Interviewer: Which surface of the target, a flavodoxin family protein, does this nanobody cover?

Target: MRVTAFIGSARIKHTYNATEQFLQKLQALGDVEYEIVRLSDYKLETCKGCKLCLDKGEELCPLKDNRDKLIDRMINSDGVIFASPNYSFQVSALMKIFLDRLGFLFHRPRFFGKTFTSIVSQGIYGGKDIVKYFNFIGNALGFNVIKGSCITTREPMIEKEQKKSEGNMG

Starting nanobody: QVQLQESGGGLVEAGGSLRLSCLGSGLVFRNYPPGWFRQAPGKEREFVASISVGGRYSNYADSVKGRFTISRDNAKNTVYLQMSSLKPEDTAVYYCAGRDPDWERVWGQGTQVTVSS

This is the structural model for those sequences.
Amino acid sequence: MRVTAFIGSARIKHTYNATEQFLQKLQALGDVEYEIVRLSDYKLETCKGCKLCLDKGEELCPLKDNRDKLIDRMINSDGVIFASPNYSFQVSALMKIFLDRLGFLFHRPRFFGKTFTSIVSQGIYGGKDIVKYFNFIGNALGFNVIKGSCITTREPMIEKEQKKSEGNMG
Amino acid sequence: QVQLQESGGGLVEAGGSLRLSCLGSGLVFRNYPPGWFRQAPGKEREFVASISVGGRYSNYADSVKGRFTISRDNAKNTVYLQMSSLKPEDTAVYYCAGRDPDWERVWGQGTQVTVSS
Repeated sequence: MRVTAFIGSARIKHTYNATEQFLQKLQALGDVEYEIVRLSDYKLETCKGCKLCLDKGEELCPLKDNRDKLIDRMINSDGVIFASPNYSFQVSALMKIFLDRLGFLFHRPRFFGKTFTSIVSQGIYGGKDIVKYFNFIGNALGFNVIKGSCITTREPMIEKEQKKSEGNMG
Repeated sequence: QVQLQESGGGLVEAGGSLRLSCLGSGLVFRNYPPGWFRQAPGKEREFVASISVGGRYSNYADSVKGRFTISRDNAKNTVYLQMSSLKPEDTAVYYCAGRDPDWERVWGQGTQVTVSS
């Protein structure tokens, strides 16, 4: 079973750590191989709203970036996870840019037979609405949706302490 | 076009220590959990250690647990295997393992570790 997680956070924080923990536990339960895709590692420009991908064909998008590479990662997986922090009661800007670039797939869904879930991290509340949004997105893309998870932290993680504990400067 | 390059093998006395390094290309270590395998002459390649993508979780074969430590340095795109209390039975070619975007296993060329008694 192949699972790809897409992370809308540029730094290794609660969202990244929760996603990695979930994948490790999933791998311990069965024959699971996983990939973690940090959206910040890929070139993905903001959608320009031209509607060419909707009206004429997805190949006619004028943006020359990693959109199709990211879609191919989902196609080559049995399961997909979207993970985002709650930034101002919504998904991160990185995740929203990604979702905007998938807009044509709501008319041409292609992920039937695949599983989808989401992970939302937050400091206080409002993440349940983001989970509902991700559940809607997953269904609209044709996935078999497993209700997403919302994780609340009680204090901000200090980046210096996180990097020390992770051994990662990224 | 994922590539892995091991280094740090050599001859060492029993009870000694050695650190192996594996340099990866591109996003190989940022996306997929890397690992170390080894193959002694006439035997099948066997698992030694793996480390999670974020580096928080490590797994070891029972035969090396407590003696070997896997670690990573993301700034250098490098995975390490610190080997201590080496035994003659640790003699093998050690391979760094990763995956490419097509989910195909990728191996380095291997580095020889020889432990003399």

Designer: Its three binding loops, CDR1 to CDR3, lie across a strand and the neighbouring helices. Nothing here is measured in a lab: structures and outcomes alike are computed predictions.

Interviewer: In the binder's CDR1, Tyr32 hydrogen-bonds to target Glu35 and Arg73. Does p.Tyr32Phe impair binding?

Designer: No, predicted binding improves, and this becomes the working design. Both bonds go, as does binder Leu27's contact with target Tyr42, but the ring still rests against Glu35. The hydroxyl's bonds may not repay the cost of shedding its water.

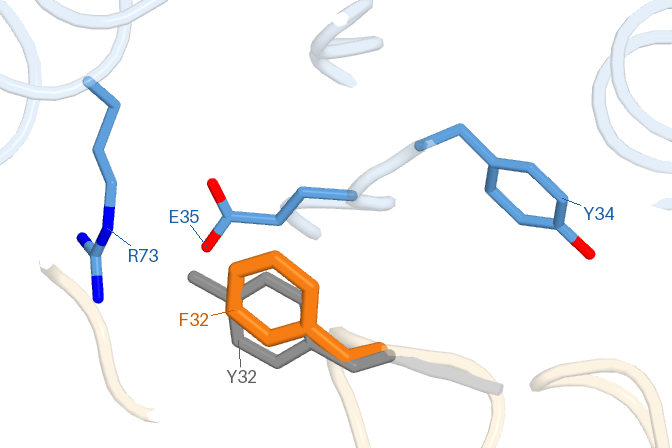
The p.Tyr32Phe site, with the old side chain gray, the new one orange, and target Tyr34, Glu35 and Arg73 blue. Here and below, any dashes link polar atoms that lie close in one sampled model; the text follows the consensus of the predictions, so the two can differ.

Interviewer: In CDR2, Val53's backbone hydrogen-bonds to target Glu20. Is p.Val53Pro predicted to strengthen or weaken binding?

Designer: It is predicted to strengthen it, so the working design carries both substitutions. Proline cannot donate that bond, but it lies against target Tyr34 and Ile36, and its rigidity may steady the loop.

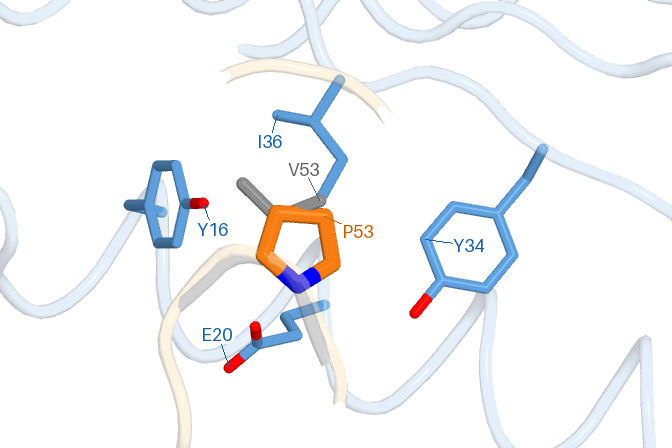
The p.Val53Pro site with target Tyr16, Glu20, Tyr34 and Ile36.

Interviewer: CDR2's Tyr57 lies along the target helix at Glu20, Gln21 and Gln24. Would p.Tyr57Lys compromise the hold?

Designer: Yes, severely, by prediction. Lysine keeps only the Gln24 contact, suggesting that a thin, flexible chain cannot cover this helix as a ring does.

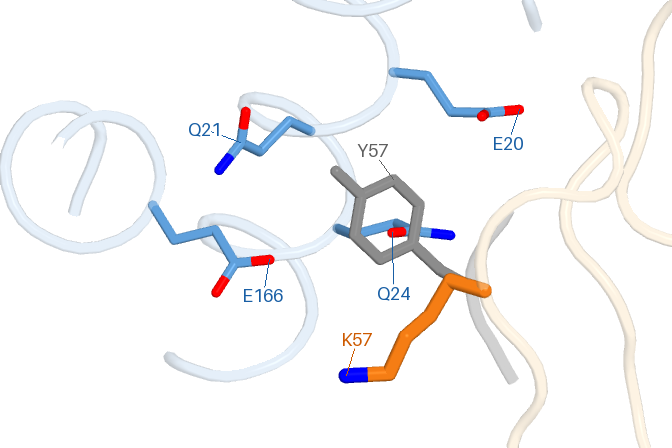
The p.Tyr57Lys site with target Glu20, Gln21, Gln24 and Glu166.

Interviewer: CDR2's Ser52 hydrogen-bonds to target Glu20 and touches Gln24. Is p.Ser52Leu likely to be harmful?

Designer: Yes, it is predicted to be very harmful. The binder can no longer be placed reliably on the target. Leucine lacks the hydroxyl and is probably too bulky here.

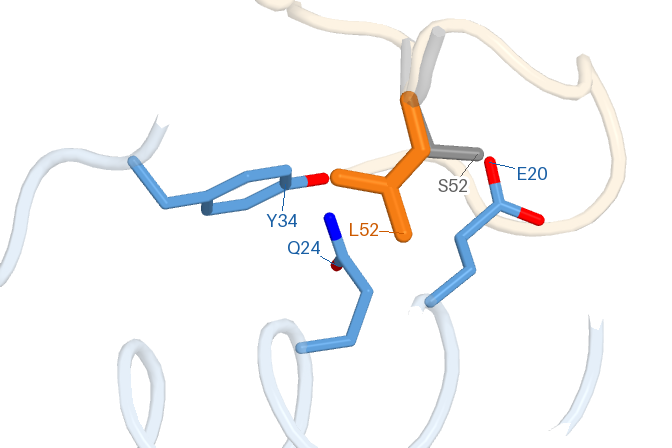
The p.Ser52Leu variant laid onto the working design's pose, with target Glu20, Gln24 and Tyr34.

Interviewer: CDR2's Gly54 makes backbone hydrogen bonds to target Tyr16 and Glu20. True or false: p.Gly54Phe makes a weaker binder.

Designer: True, as modelled. Phenylalanine reaches target Ile12, Tyr16 and Arg38, but both bonds vanish and binder Pro53 loses its packing. Fitting the ring in may displace the loop.

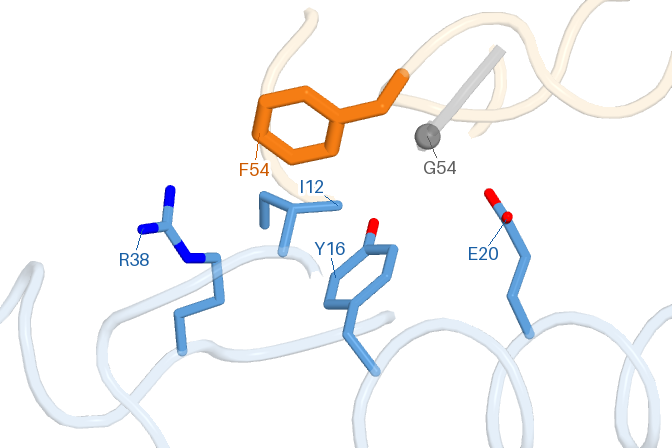
The p.Gly54Phe site with target Ile12, Tyr16, Glu20 and Arg38.

Interviewer: In CDR3, Pro101 rests against target Arg73. Does p.Pro101Asp impair binding?

Designer: No, predicted binding is left intact. Aspartate forms salt bridges with target Lys69 and Arg73, perhaps offset by repulsion from Glu35 and the loss of binder Arg56's hydrogen bond to target Asn17. Neutral steps, like harmful ones, are not carried forward.

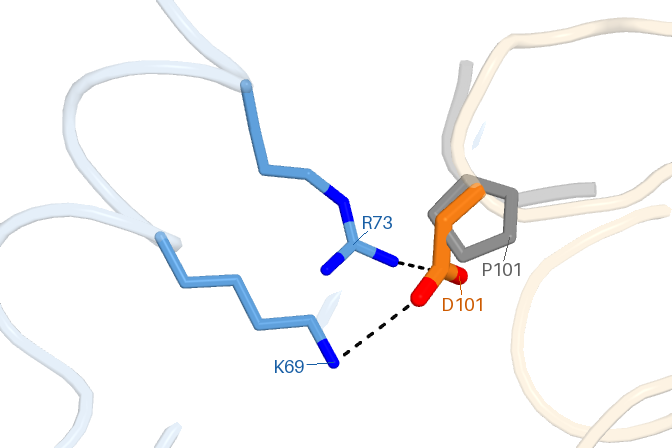
The p.Pro101Asp site with target Lys69 and Arg73.

Interviewer: CDR3's Asp102 only grazes target Arg2 and Asn76. Does p.Asp102Glu strengthen or weaken binding?

Designer: Neither; predicted binding stays about the same. Glutamate keeps the charge and just brushes Arg2, so this side chain probably contributes little.

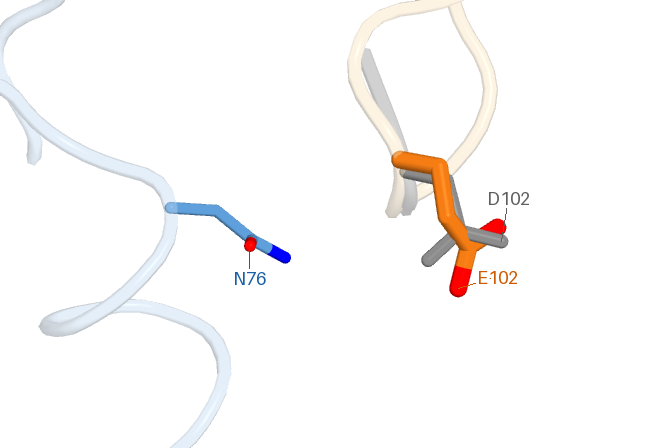
The p.Asp102Glu site with target Asn76.

Interviewer: Back at binder Tyr57, against target Glu20, Gln21 and Gln24, would p.Tyr57Phe compromise the hold?

Designer: Unlikely; the modelled hold is about the same. Those contacts persist, although binder Arg56 loses its bond to target Asn17. Set beside the lysine result, this suggests that the ring matters and its hydroxyl is dispensable.

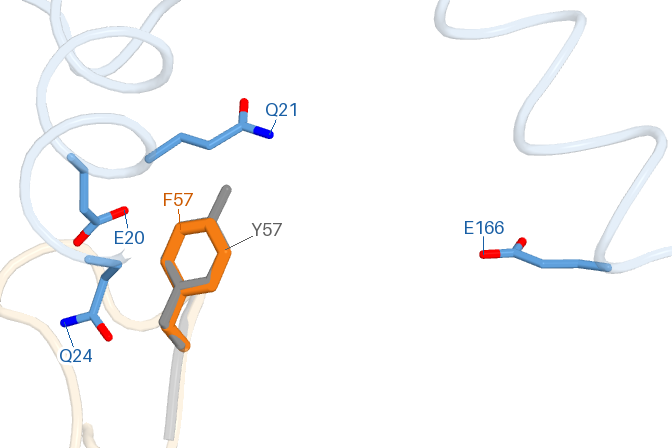
The p.Tyr57Phe site with target Glu20, Gln21, Gln24 and Glu166.

Interviewer: CDR1's Val28 has no consistent contact with the target. Is p.Val28Ile likely to be harmful?

Designer: No, it is predicted to be neutral. Isoleucine finds no lasting partner either, which probably explains why.

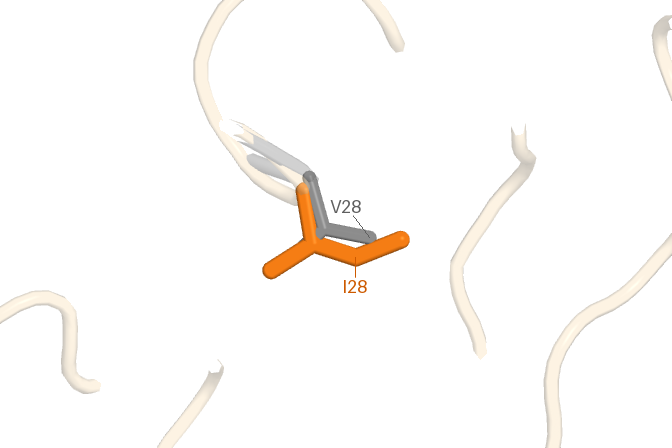
The p.Val28Ile site, with no target residue near enough to draw.

Interviewer: CDR2's Asn59 hydrogen-bonds to target Gln24. True or false: p.Asn59Ile makes a weaker binder.

Designer: False; computed binding barely shifts. Isoleucine only skims target Gln24 and Gln27, so the bond appears expendable.

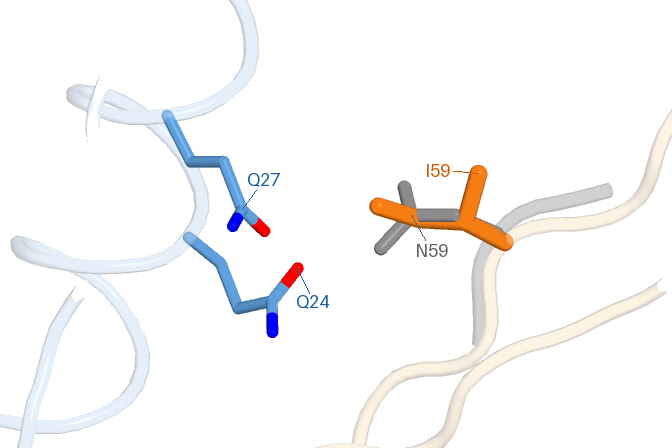
The p.Asn59Ile site with target Gln24 and Gln27.

Interviewer: Returning to binder Gly54, whose backbone bonds to target Tyr16 and Glu20, does p.Gly54Lys impair binding?

Designer: Yes, predicted binding is impaired. Lysine keeps the Glu20 bond and touches target Ile12 and Tyr16, but loses the Tyr16 bond and brings positive charge near Arg38. New hydrogen bonds from binder Ser50 and Asn59 do not rescue it. Since phenylalanine also hurts, the shared problem may be bulk, or a backbone shape that suits glycine.

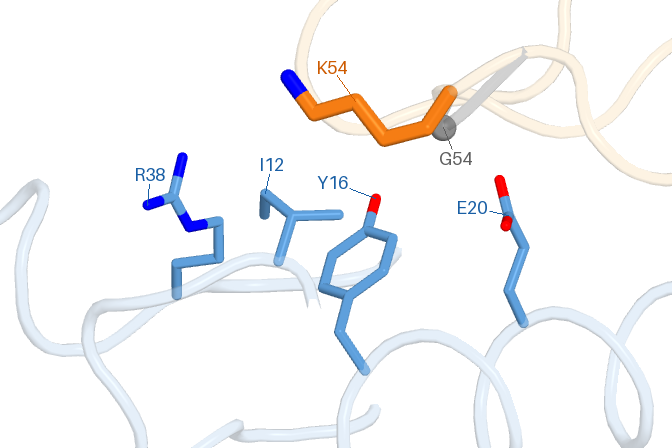
The p.Gly54Lys site with target Ile12, Tyr16, Glu20 and Arg38.

Interviewer: At binder Ser52, bonded to target Glu20 and touching Gln24, does p.Ser52Ile strengthen or weaken binding?

Designer: It is predicted to weaken it greatly. As with leucine, no dependable bound arrangement emerges, which supports the idea that this spot needs something small and polar.

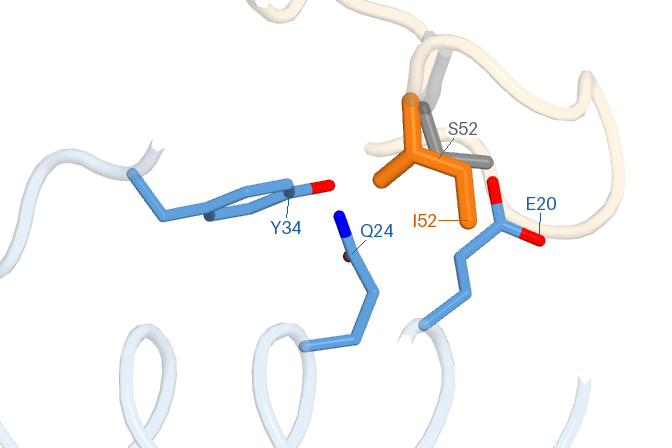
The p.Ser52Ile variant laid onto the working design's pose, with target Glu20, Gln24 and Tyr34.

Interviewer: CDR3's Arg99 forms a salt bridge with target Glu33. Would p.Arg99Leu compromise the hold?

Designer: Yes, the hold is expected to loosen. Leucine still touches Glu33 but cannot pair with its charge, so the salt bridge probably matters. Binder Trp103 also loses contact with target Val3.

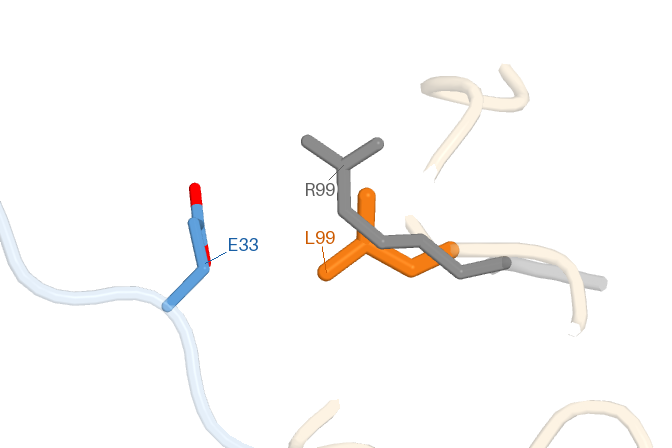
The p.Arg99Leu site with target Glu33.

Interviewer: CDR3's Trp103 spreads over the target's strands at Arg2, Val3, Glu33, Tyr34 and Glu35. Is p.Trp103Phe likely to be harmful?

Designer: No, the prediction is neutral. Phenylalanine keeps all those contacts except Val3, while binder Asp102 gains hydrogen bonds to target Arg2 and Asn76. A smaller ring seems sufficient.

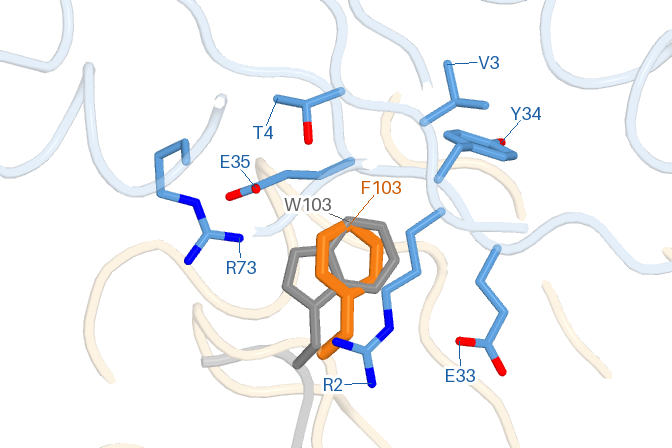
The p.Trp103Phe site with target Arg2, Val3, Glu33, Tyr34 and Glu35.

Interviewer: The working design's Phe32 rests against target Glu35. True or false: p.Phe32Arg makes a weaker binder.

Designer: True, it is predicted to be far weaker. Arginine gains a salt bridge with Glu35 but sits near the target's positive Arg73. Binder Asn31 loses its bond to Glu35, and binder Pro53 and Pro101 lose packing. Repulsion and disturbed neighbours probably outweigh the new pairing.

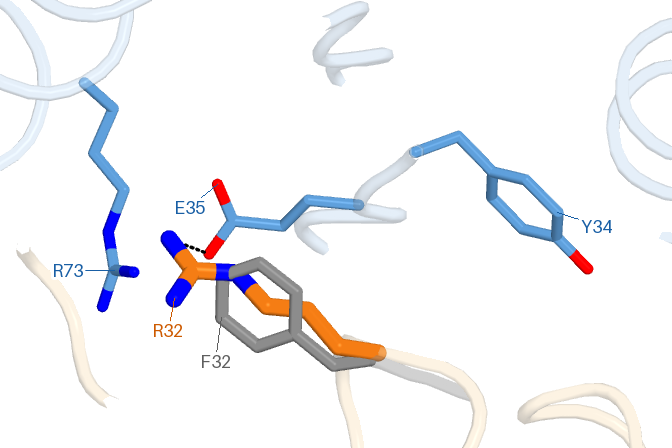
The p.Phe32Arg site with target Tyr34, Glu35 and Arg73.

Interviewer: With binder Trp103 covering the target's strands around Arg2 and Tyr34, does p.Trp103Val impair binding?

Designer: Yes, modelled binding is impaired. Valine makes no lasting target contact, presumably being too short. Binder Pro101 also leaves target Arg73, and a new salt bridge from binder Asp102 to target Lys69 does not compensate.

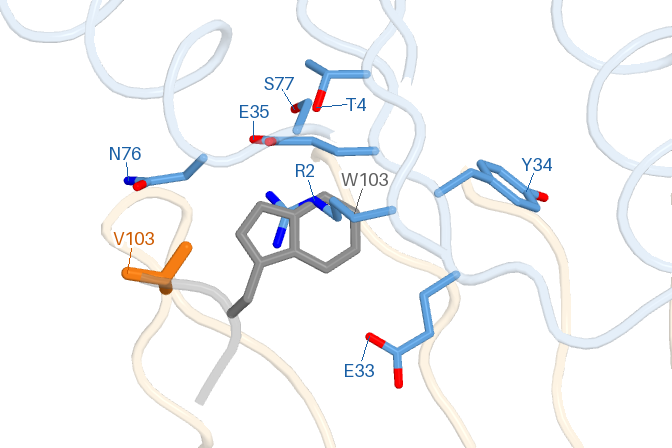
The p.Trp103Val site with target Arg2, Glu33, Tyr34 and Glu35.

Interviewer: For that same tryptophan on the strands, does p.Trp103Gln strengthen or weaken binding?

Designer: It is predicted to weaken it. Glutamine is longer than valine yet also fails to settle on the target, and in both variants binder Arg99 comes near the like-charged target Arg2. This patch seems to need a flat aromatic face.

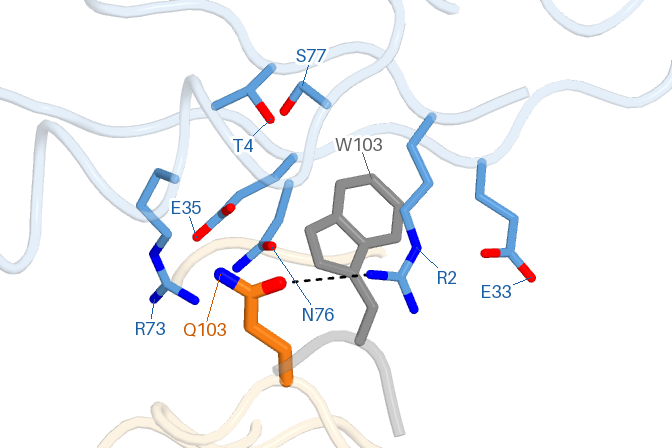
The p.Trp103Gln site with target Arg2, Thr4, Glu33 and Glu35.

Interviewer: Which design comes out best overall?

Designer: The one carrying p.Tyr32Phe and p.Val53Pro, which is predicted to bind far better than the starting nanobody.

Its sequence: QVQLQESGGGLVEAGGSLRLSCLGSGLVFRNFPPGWFRQAPGKEREFVASISPGGRYSNYADSVKGRFTISRDNAKNTVYLQMSSLKPEDTAVYYCAGRDPDWERVWGQGTQVTVSS

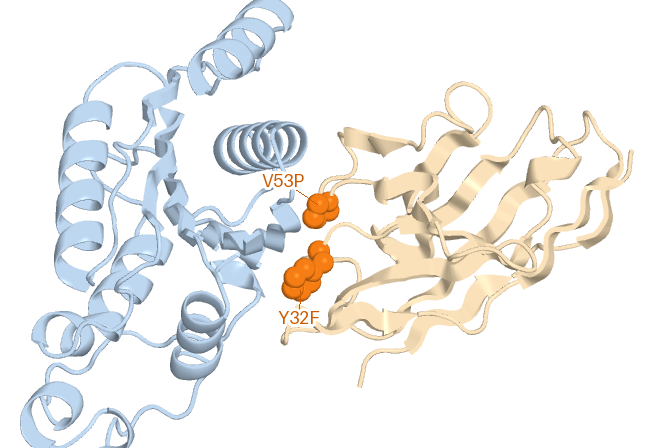
The whole final complex, with the target pale blue, the binder pale orange, and the side chains from p.Tyr32Phe and p.Val53Pro as orange spheres.

Interviewer: So what does this target want from a binder?

Designer: Along the target's strand from Glu33 to Ile36, the predictions favor phenylalanine at binder position 32, proline at 53, an aromatic ring at 103 and a positive Arg99. Against the helix around target Glu20, they favor the binder's small, polar Ser52, glycine at 54 and an aromatic ring at 57. Binder Arg30 pairs with target Asp41, and binder Asn31 bonds backbone to backbone with target Ile36, though no step tests either.

Binder positions 28, 59, 101 and 102 tolerate the substitutions tried, without gain. The predictions argue against bulk at 52 or 54, against losing the rings at 32, 57 or 103, and against removing the charge at 99. Where the target's opposite charges sit together, as Glu35 and Arg73 do, a new salt bridge can bring repulsion with it, and at position 32 they favor uncharged packing instead.